A binder for the sulfur carrier protein ThiS from Microbulbifer faces a mixed chemical problem. The site combines nonpolar side chains that need covering, acidic groups that are costly to bury without a partner, and a flexible tail ending in two glycines, which offer only backbone.

Target: MRIFVNGEARIVEGSPDLASLLQQMEYSGETFAVAVNGDFVPRSEYPRTQIQDGDTLDVVAPVVGG

Starting antibody Fv: VH: QVQLVQSGAEVKKPGSSVKVSCKASGGSLNNYLISWVRQAPGQGLEWMGWIYNVIGYTNYAQKFQGRVIITADESSNTAYMELNSLKSEDTAVYYCAKIHFYDKDDDDYTFTWYLDIWGQGTMVTVSS VL: DIVLTQTPLSLPVSLGDQASISCRSSQSLLNSNGNNYLHWYLQKPGQSPKLLIYKASTRASGVPDRFSGSGSGTDFTLKISRVEAEDLGVYFCSQSLKFRSATFGAGTKLELK

Computed backbone of the complex, before any changes:
Amino acid sequence: MRIFVNGEARIVEGSPDLASLLQQMEYSGETFAVAVNGDFVPRSEYPRTQIQDGDTLDVVAPVVGG
Amino acid sequence: QVQLVQSGAEVKKPGSSVKVSCKASGGSLNNYLISWVRQAPGQGLEWMGWIYNVIGYTNYAQKFQGRVIITADESSNTAYMELNSLKSEDTAVYYCAKIHFYDKDDDDYTFTWYLDIWGQGTMVTVSS
Amino acid sequence: DIVLTQTPLSLPVSLGDQASISCRSSQSLLNSNGNNYLHWYLQKPGQSPKLLIYKASTRASGVPDRFSGSGSGTDFTLKISRVEAEDLGVYFCSQSLKFRSATFGAGTKLELK
Repeated sequence: MRIFVNGEARIVEGSPDLASLLQQMEYSGETFAVAVNGDFVPRSEYPRTQIQDGDTLDVVAPVVGG
Repeated sequence: QVQLVQSGAEVKKPGSSVKVSCKASGGSLNNYLISWVRQAPGQGLEWMGWIYNVIGYTNYAQKFQGRVIITADESSNTAYMELNSLKSEDTAVYYCAKIHFYDKDDDDYTFTWYLDIWGQGTMVTVSS
Repeated sequence: DIVLTQTPLSLPVSLGDQASISCRSSQSLLNSNGNNYLHWYLQKPGQSPKLLIYKASTRASGVPDRFSGSGSGTDFTLKISRVEAEDLGVYFCSQSLKFRSATFGAGTKLELK
């Protein structure tokens, strides 16, 4: 399937959940925020969020103050 | 503490363009998202778009799509908003603001976003 | 787009009054995690807006406890228990449910009678 991550097309095998997809794309740690099709996904929902063909992901690592 | 300092007031003619700068001090813009919001005289706030500075990734409000260009320059620690094809209705104060993505009181790390640090505003007047 | 409707648009008060401002959303702002993605800003005369309340009811740092936010889903209220002169200005609600689309209410001007 083809998805978009931060505005760039990516080819993804199968139909992964968001947790598996983030691991495949080598996103790690707990310091990033994810929106799927413009809606923020809580970390606890990553394993339950199925990625569909044509989905748009925003993956940002906000700066933590202090 | 990060502070955002914007360029000075501008007077423009209809059909021209304006480019407003937003320089950070006390920290780097690279890891921030900067939002642009405008306020016409006596009116409310209108979101224009944001930029994720480190990779130059932008998103624009539909109303401004095709007329607004938001950029960032890492070497000068400055974000820019350019608005083209100006009309009298574009007369407003233009703000840059830092997007905050954290709620440390939330066990689930559910990122919401709000505008926590605002620039002082730049008045742009479009008149013939 | 999510439309936010504030009432009233102008709220004349005397110092010491209780004030109440409503924000109604065209769609629910409640996320599946139980948080409401509705925020309040105060813009004092001649100043930039400043965050007052986030997630409907959490006061931003340094905000006095006379400010309280409440509500869920589509209906939200900001209350000021005892209005002080420094509280005068325009109050805006804002939604952040959609990362790619932020909207603001039209504002409520809190002003002296």

The prefixes H: and L: mark the binder's heavy and light chains, numbered sequentially rather than by an antibody scheme; unprefixed residues belong to the target. All structures and outcomes are computed, not measured, and may not reflect real binding. Each mutant is made from, and compared with, the best design so far, called the reference.

## Mutant 1: H:Y57T and L:F99L

H:Y57, in CDR-H2, rests against N6 and D58 and hydrogen-bonds to D58. L:F99, in CDR-L3, contacts A35, F40 and D58 and makes a backbone hydrogen bond with G38. Introduced together, H:Y57T and L:F99L are a predicted setback for binding. The model cannot place this mutant reliably. Removing two rings plausibly costs contact area, but their separate effects are unknown.

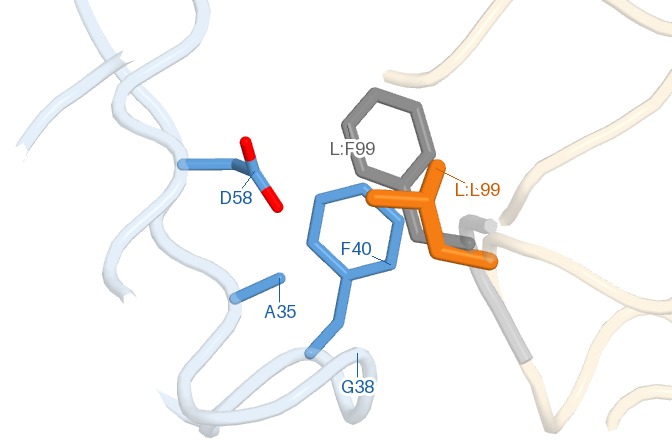
L:F99L near A35, G38, F40 and D58, with the old side chain gray, the new one orange and target residues blue. Throughout, dashed lines are the polar contacts of just the one model drawn; only those that persist from model to model count as bonds in the text.

## Mutant 2: H:Y57L and H:F111L

Leucine replaces both H:Y57, the partner of N6 and D58, and H:F111, which lies against F32 and A33 from CDR-H3. The pair appears detrimental to predicted binding, and no dependable pose emerges. Leucine keeps nonpolar character but offers neither a flat face nor a hydrogen-bonding group, so either position could be responsible.

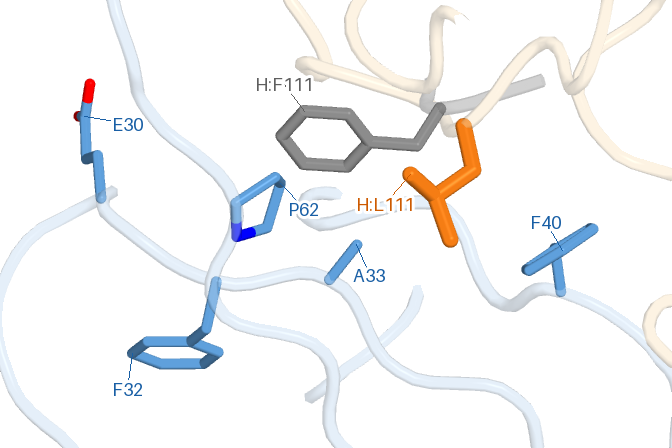
H:F111L with E30, F32, A33, F40 and P62.

## Mutant 3: H:Y57H

H:Y57H alone alters the contact with N6 and D58. The computed verdict is a loss, with the binding geometry unresolved. Histidine is aromatic and can donate a hydrogen bond, but it is shorter than tyrosine and may fail to reach D58 while covering N6.

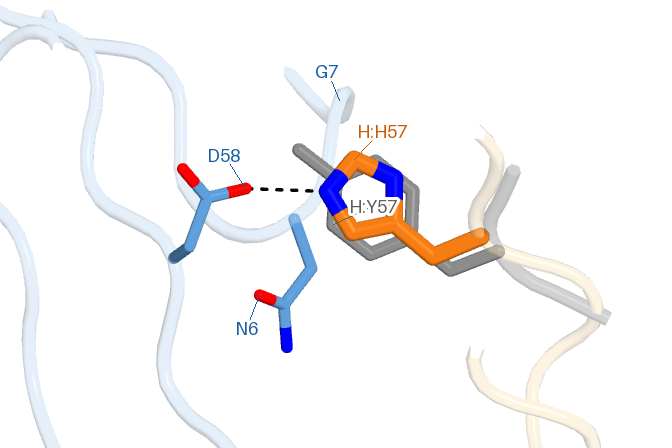
H:Y57H beside N6, G7 and D58.

## Mutant 4: L:F99Q

Glutamine replaces the ring touching A35, F40 and D58. With L:F99Q in place, the binder is expected to underperform the reference, and its placement is uncertain. Glutamine could still make the backbone bond to G38, so the likelier cost is putting a flexible, polar amide on a largely nonpolar patch.

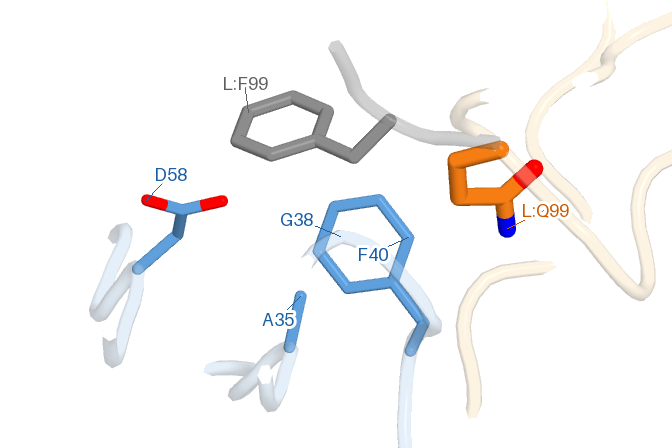
L:F99Q among A35, G38, F40 and D58.

## Mutant 5: H:Y57F and L:L97T

H:Y57F removes the hydroxyl from the tyrosine bonded to D58, while L:L97T changes a residue that only grazes G38, D39 and F40. The prediction marks the pair as affinity-reducing and yields no trustworthy complex. A need for tyrosine's hydroxyl and reach would fit all four replacements of H:Y57, though L:L97T may also contribute here.

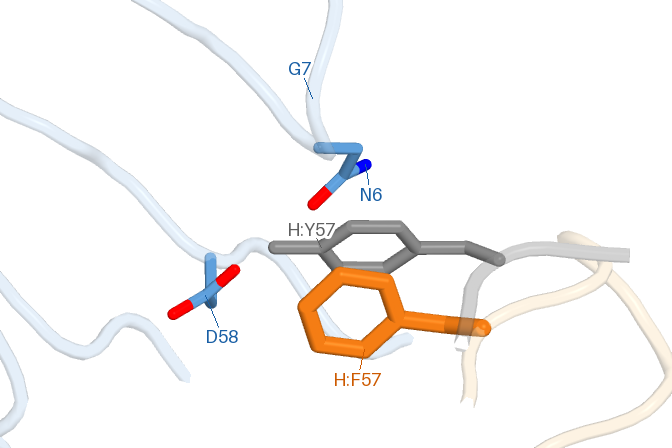
H:Y57F beside N6, G7 and D58.

## Mutant 6: H:Y52H and H:D108F

H:Y52 covers V60 and hydrogen-bonds to the A61 backbone; H:D108 bonds to both the side chain and backbone of S44. Modelled binding strength with H:Y52H and H:D108F is lower than for the reference, and the pose is unsettled. Histidine may fall short of A61, and phenylalanine cannot reproduce aspartate's hydrogen bonds.

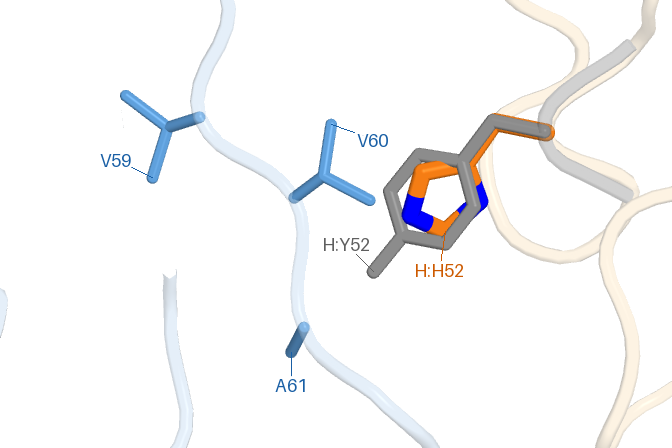
H:Y52H near V59, V60 and A61.

## Mutant 7: H:F111R and L:S32T

H:F111 contacts F32 and A33, whereas L:S32, in CDR-L1, merely brushes P42 and E45. Together, H:F111R and L:S32T set predicted binding back, leaving no reliable arrangement to inspect. A charged arginine probably suits this nonpolar surface poorly, although threonine's added methyl cannot be excluded as a cause.

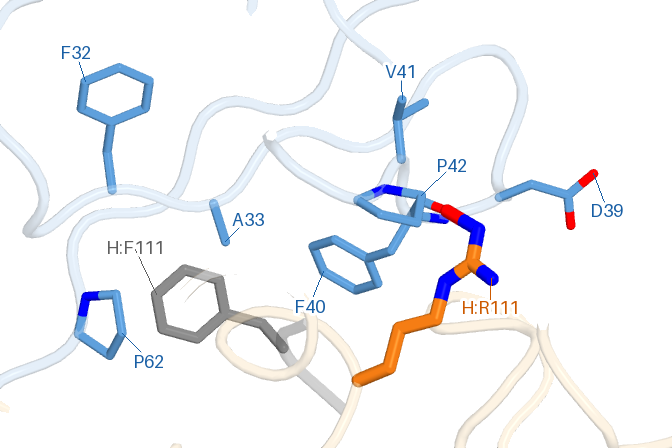
H:F111R with F32, A33, F40, P42 and P62.

## Mutant 8: H:W50N and H:F111R

H:F111R again replaces the ring on F32 and A33, now alongside H:W50N at a position without persistent target contact. The combination appears detrimental in the model, which finds no convincing pose. All three mutants lacking H:F111 fare worse, suggesting that the ring matters, but none isolates it. Losing H:W50 could also disturb the antibody's own packing.

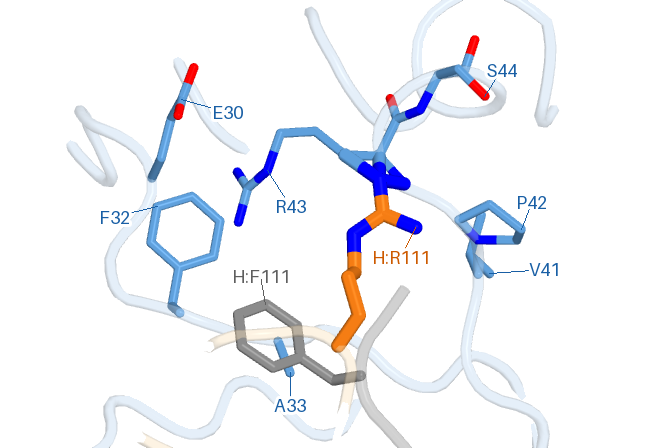
H:F111R with F32, A33, P42 and R43.

## Mutant 9: L:K98S

L:K98S removes a CDR-L3 lysine that forms a salt bridge with D39. The computed verdict is a gain, and this mutant becomes the reference. Serine hydrogen-bonds to the G38 backbone, while H:Y57 adds contact with G7 and L:R100 with G38. A short side chain may let the loop settle closer. Exposed salt bridges often contribute little, because water competes for both charges.

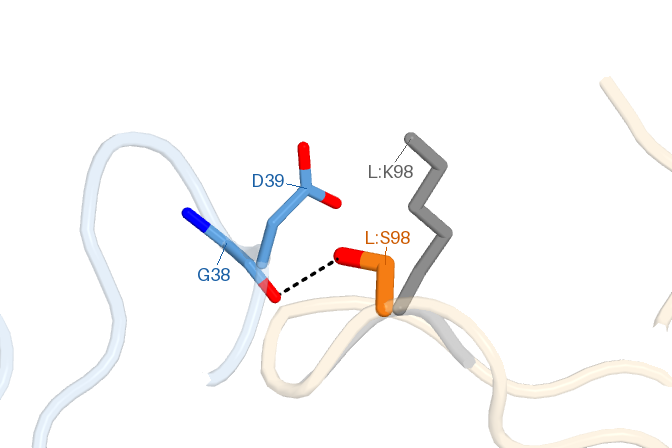
L:K98S beside G38 and D39.

## Mutant 10: L:Y37A

L:Y37, in CDR-L1, has no lasting contact with the target. With L:Y37A in place, the binder is predicted to outbind the reference, so the substitution is kept. Alanine makes no steady contact either. H:D108 gains contact with P42, but H:F111 loses F32, H:W113 loses F40, and the L:S98 bond to G38 disappears. These contacts do not explain the gain.

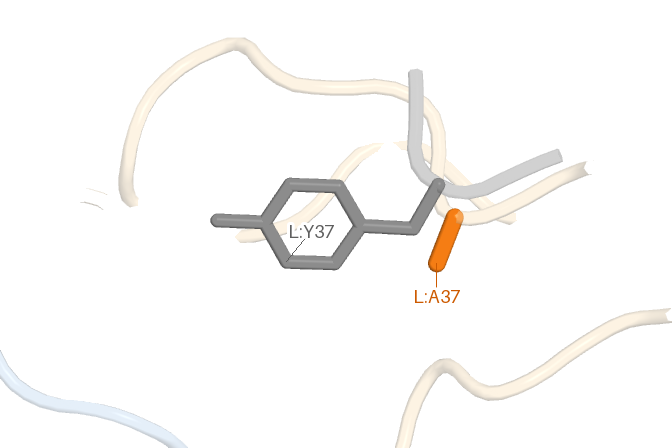
L:Y37A, with no target residue close enough to be drawn.

## Mutant 11: H:H100A and H:F101L

In CDR-H3, H:H100 does not steadily touch the target, while H:F101 spans A33, F40, V60, A61 and P62. H:H100A with H:F101L is predicted to enhance affinity, and both are carried forward.

H:A100 skims V63 through G65. H:L101 retains F40 and P62 and forms a backbone hydrogen bond with V63. H:K98 now bonds to the V64 backbone, and H:Y102 covers V64 and pairs backbones with G65, although H:D108 loses P42 and H:Y109 loses E30. The smaller side chains may jointly make room for the tail to lie along the loop and satisfy its backbone polar groups.

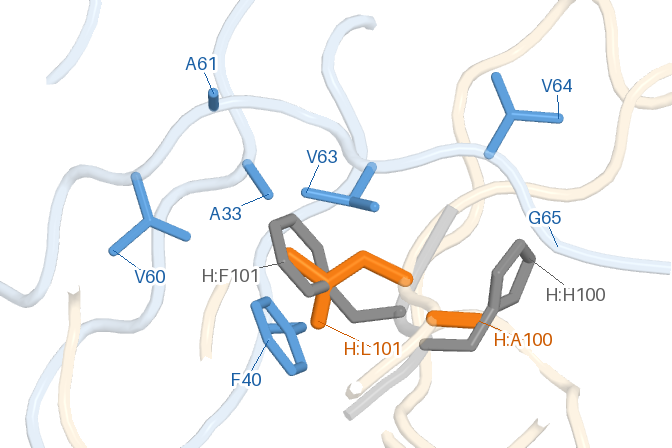
H:H100A and H:F101L with F40, V60, V63, V64 and G65.

## Mutant 12: H:Y109W

H:Y109, in CDR-H3, leans on T31 and R43. Computed binding strength for H:Y109W is about level with the reference, which is retained. Tryptophan keeps R43 and trades T31 for P62, while H:F111 loses a contact with F32 that it had regained. The larger ring seems to redistribute packing without improving it.

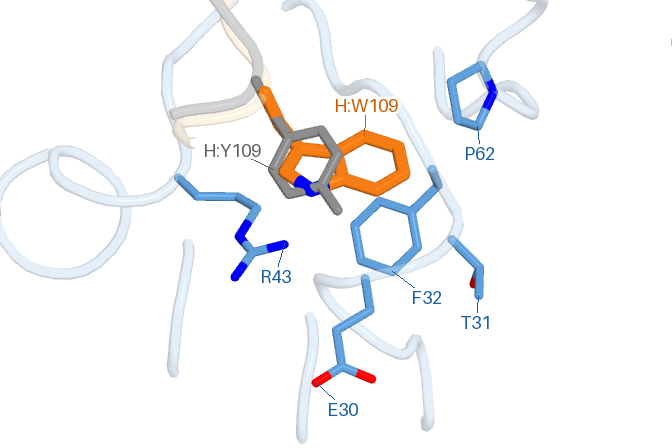
H:Y109W near T31, F32, R43 and P62.

## Mutant 13: H:N31F and H:K104E

H:N31, in CDR-H1, now contacts A61, and H:K104 lightly touches V64 and G65. Introduced together, H:N31F and H:K104E improve predicted binding and define a new reference. Neither new residue holds a steady target contact, so the interface offers no direct explanation, and neither can be credited alone.

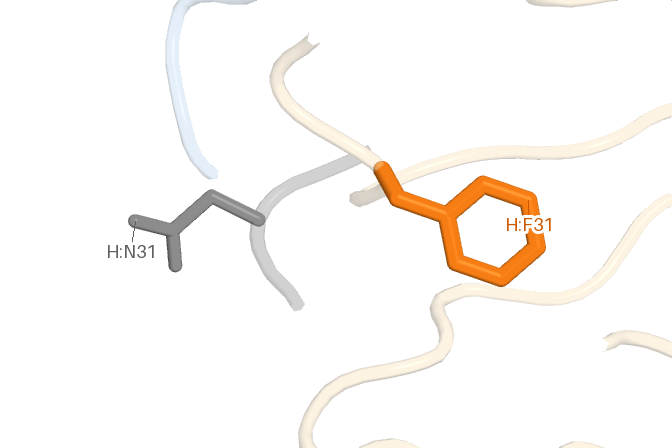
H:N31F, with the old binder laid onto the new pose and no target residue close enough to be drawn.

## Mutant 14: H:N30H and H:Y102L

H:N30 has no sustained target contact. H:Y102 lies along P62, V63 and V64 and makes the backbone bond with G65. H:N30H with H:Y102L appears strongly detrimental to predicted binding. Neither replacement engages the target steadily, and three further hydrogen bonds vanish: H:K98 to V64, H:L101 to V63 and L:S61 to G66. The tyrosine ring probably holds the tail in position for these bonds, though its effect is not isolated.

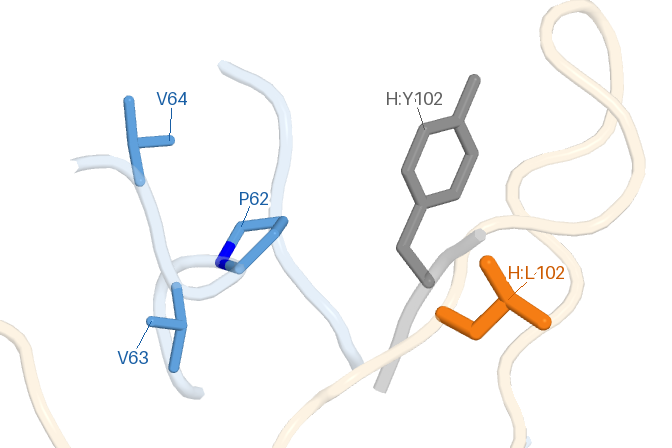
H:Y102L beside P62, V63 and V64.

## Mutant 15: H:L101Y and L:S98K

H:L101 touches F40 and P62 and bonds to the V63 backbone, while L:S98 only grazes G38. The computed verdict on H:L101Y with L:S98K is a large loss.

The pose shifts. Lysine restores the D39 salt bridge, tyrosine contacts A33 and V60 through P62 and bonds to the A61 backbone, and H:Y109 engages F32 and A33. However, the bonds to V63, V64 and G65 disappear, as does H:Y102's packing on V64. As phenylalanine may have done earlier, a ring at H:101 could hinder the tail's fit, although the lysine may share responsibility.

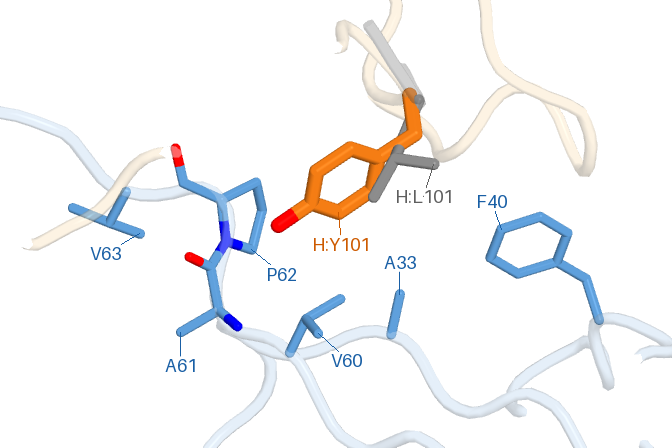
H:L101Y with A33, F40, V60, A61, P62 and V63.

## What the target asks of a binder

The best design is mutant 13, with a confidently modelled interface and far better predicted binding than the start. It carries H:N31F, H:H100A, H:F101L, H:K104E, L:Y37A and L:K98S.

Final design: VH: QVQLVQSGAEVKKPGSSVKVSCKASGGSLNFYLISWVRQAPGQGLEWMGWIYNVIGYTNYAQKFQGRVIITADESSNTAYMELNSLKSEDTAVYYCAKIALYDEDDDDYTFTWYLDIWGQGTMVTVSS VL: DIVLTQTPLSLPVSLGDQASISCRSSQSLLNSNGNNALHWYLQKPGQSPKLLIYKASTRASGVPDRFSGSGSGTDFTLKISRVEAEDLGVYFCSQSLSFRSATFGAGTKLELK

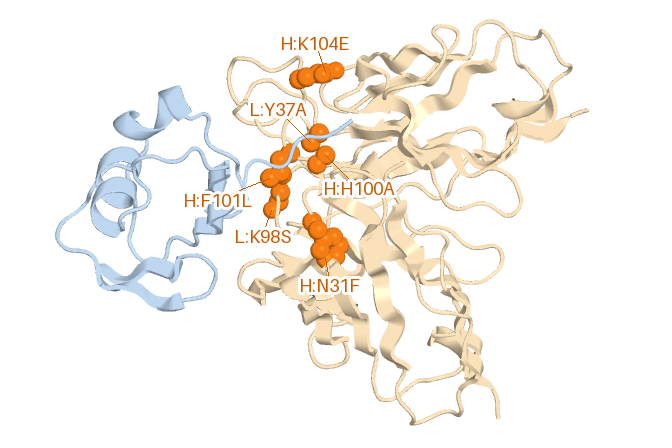
The whole final complex, with the target pale blue, the binder pale orange and side chains that differ from the start as orange spheres.

The predictions favor aromatic cover for the nonpolar face: L:F99 on A35, F40 and V60, H:F111 on F32, A33, F40 and P62, H:W113 on F40, and H:Y52 on V60 with a bond to A61. At D58, they favor tyrosine at H:57, accompanied by the L:R100 salt bridge.

The favored designs also grip the tail from V63 to G66 by its backbone, through H:K98, H:L101, H:Y102 and L:S61. That arrangement goes with alanine at H:100, leucine at H:101 and tyrosine at H:102. Serine is preferred at L:98 and alanine at L:37, while enlarging H:Y109 brings no expected benefit.

The predictions argue against shortening H:Y57, putting polar or charged groups on the nonpolar face, restoring the lysine opposite D39, and adding packing at the expense of the tail's hydrogen bonds.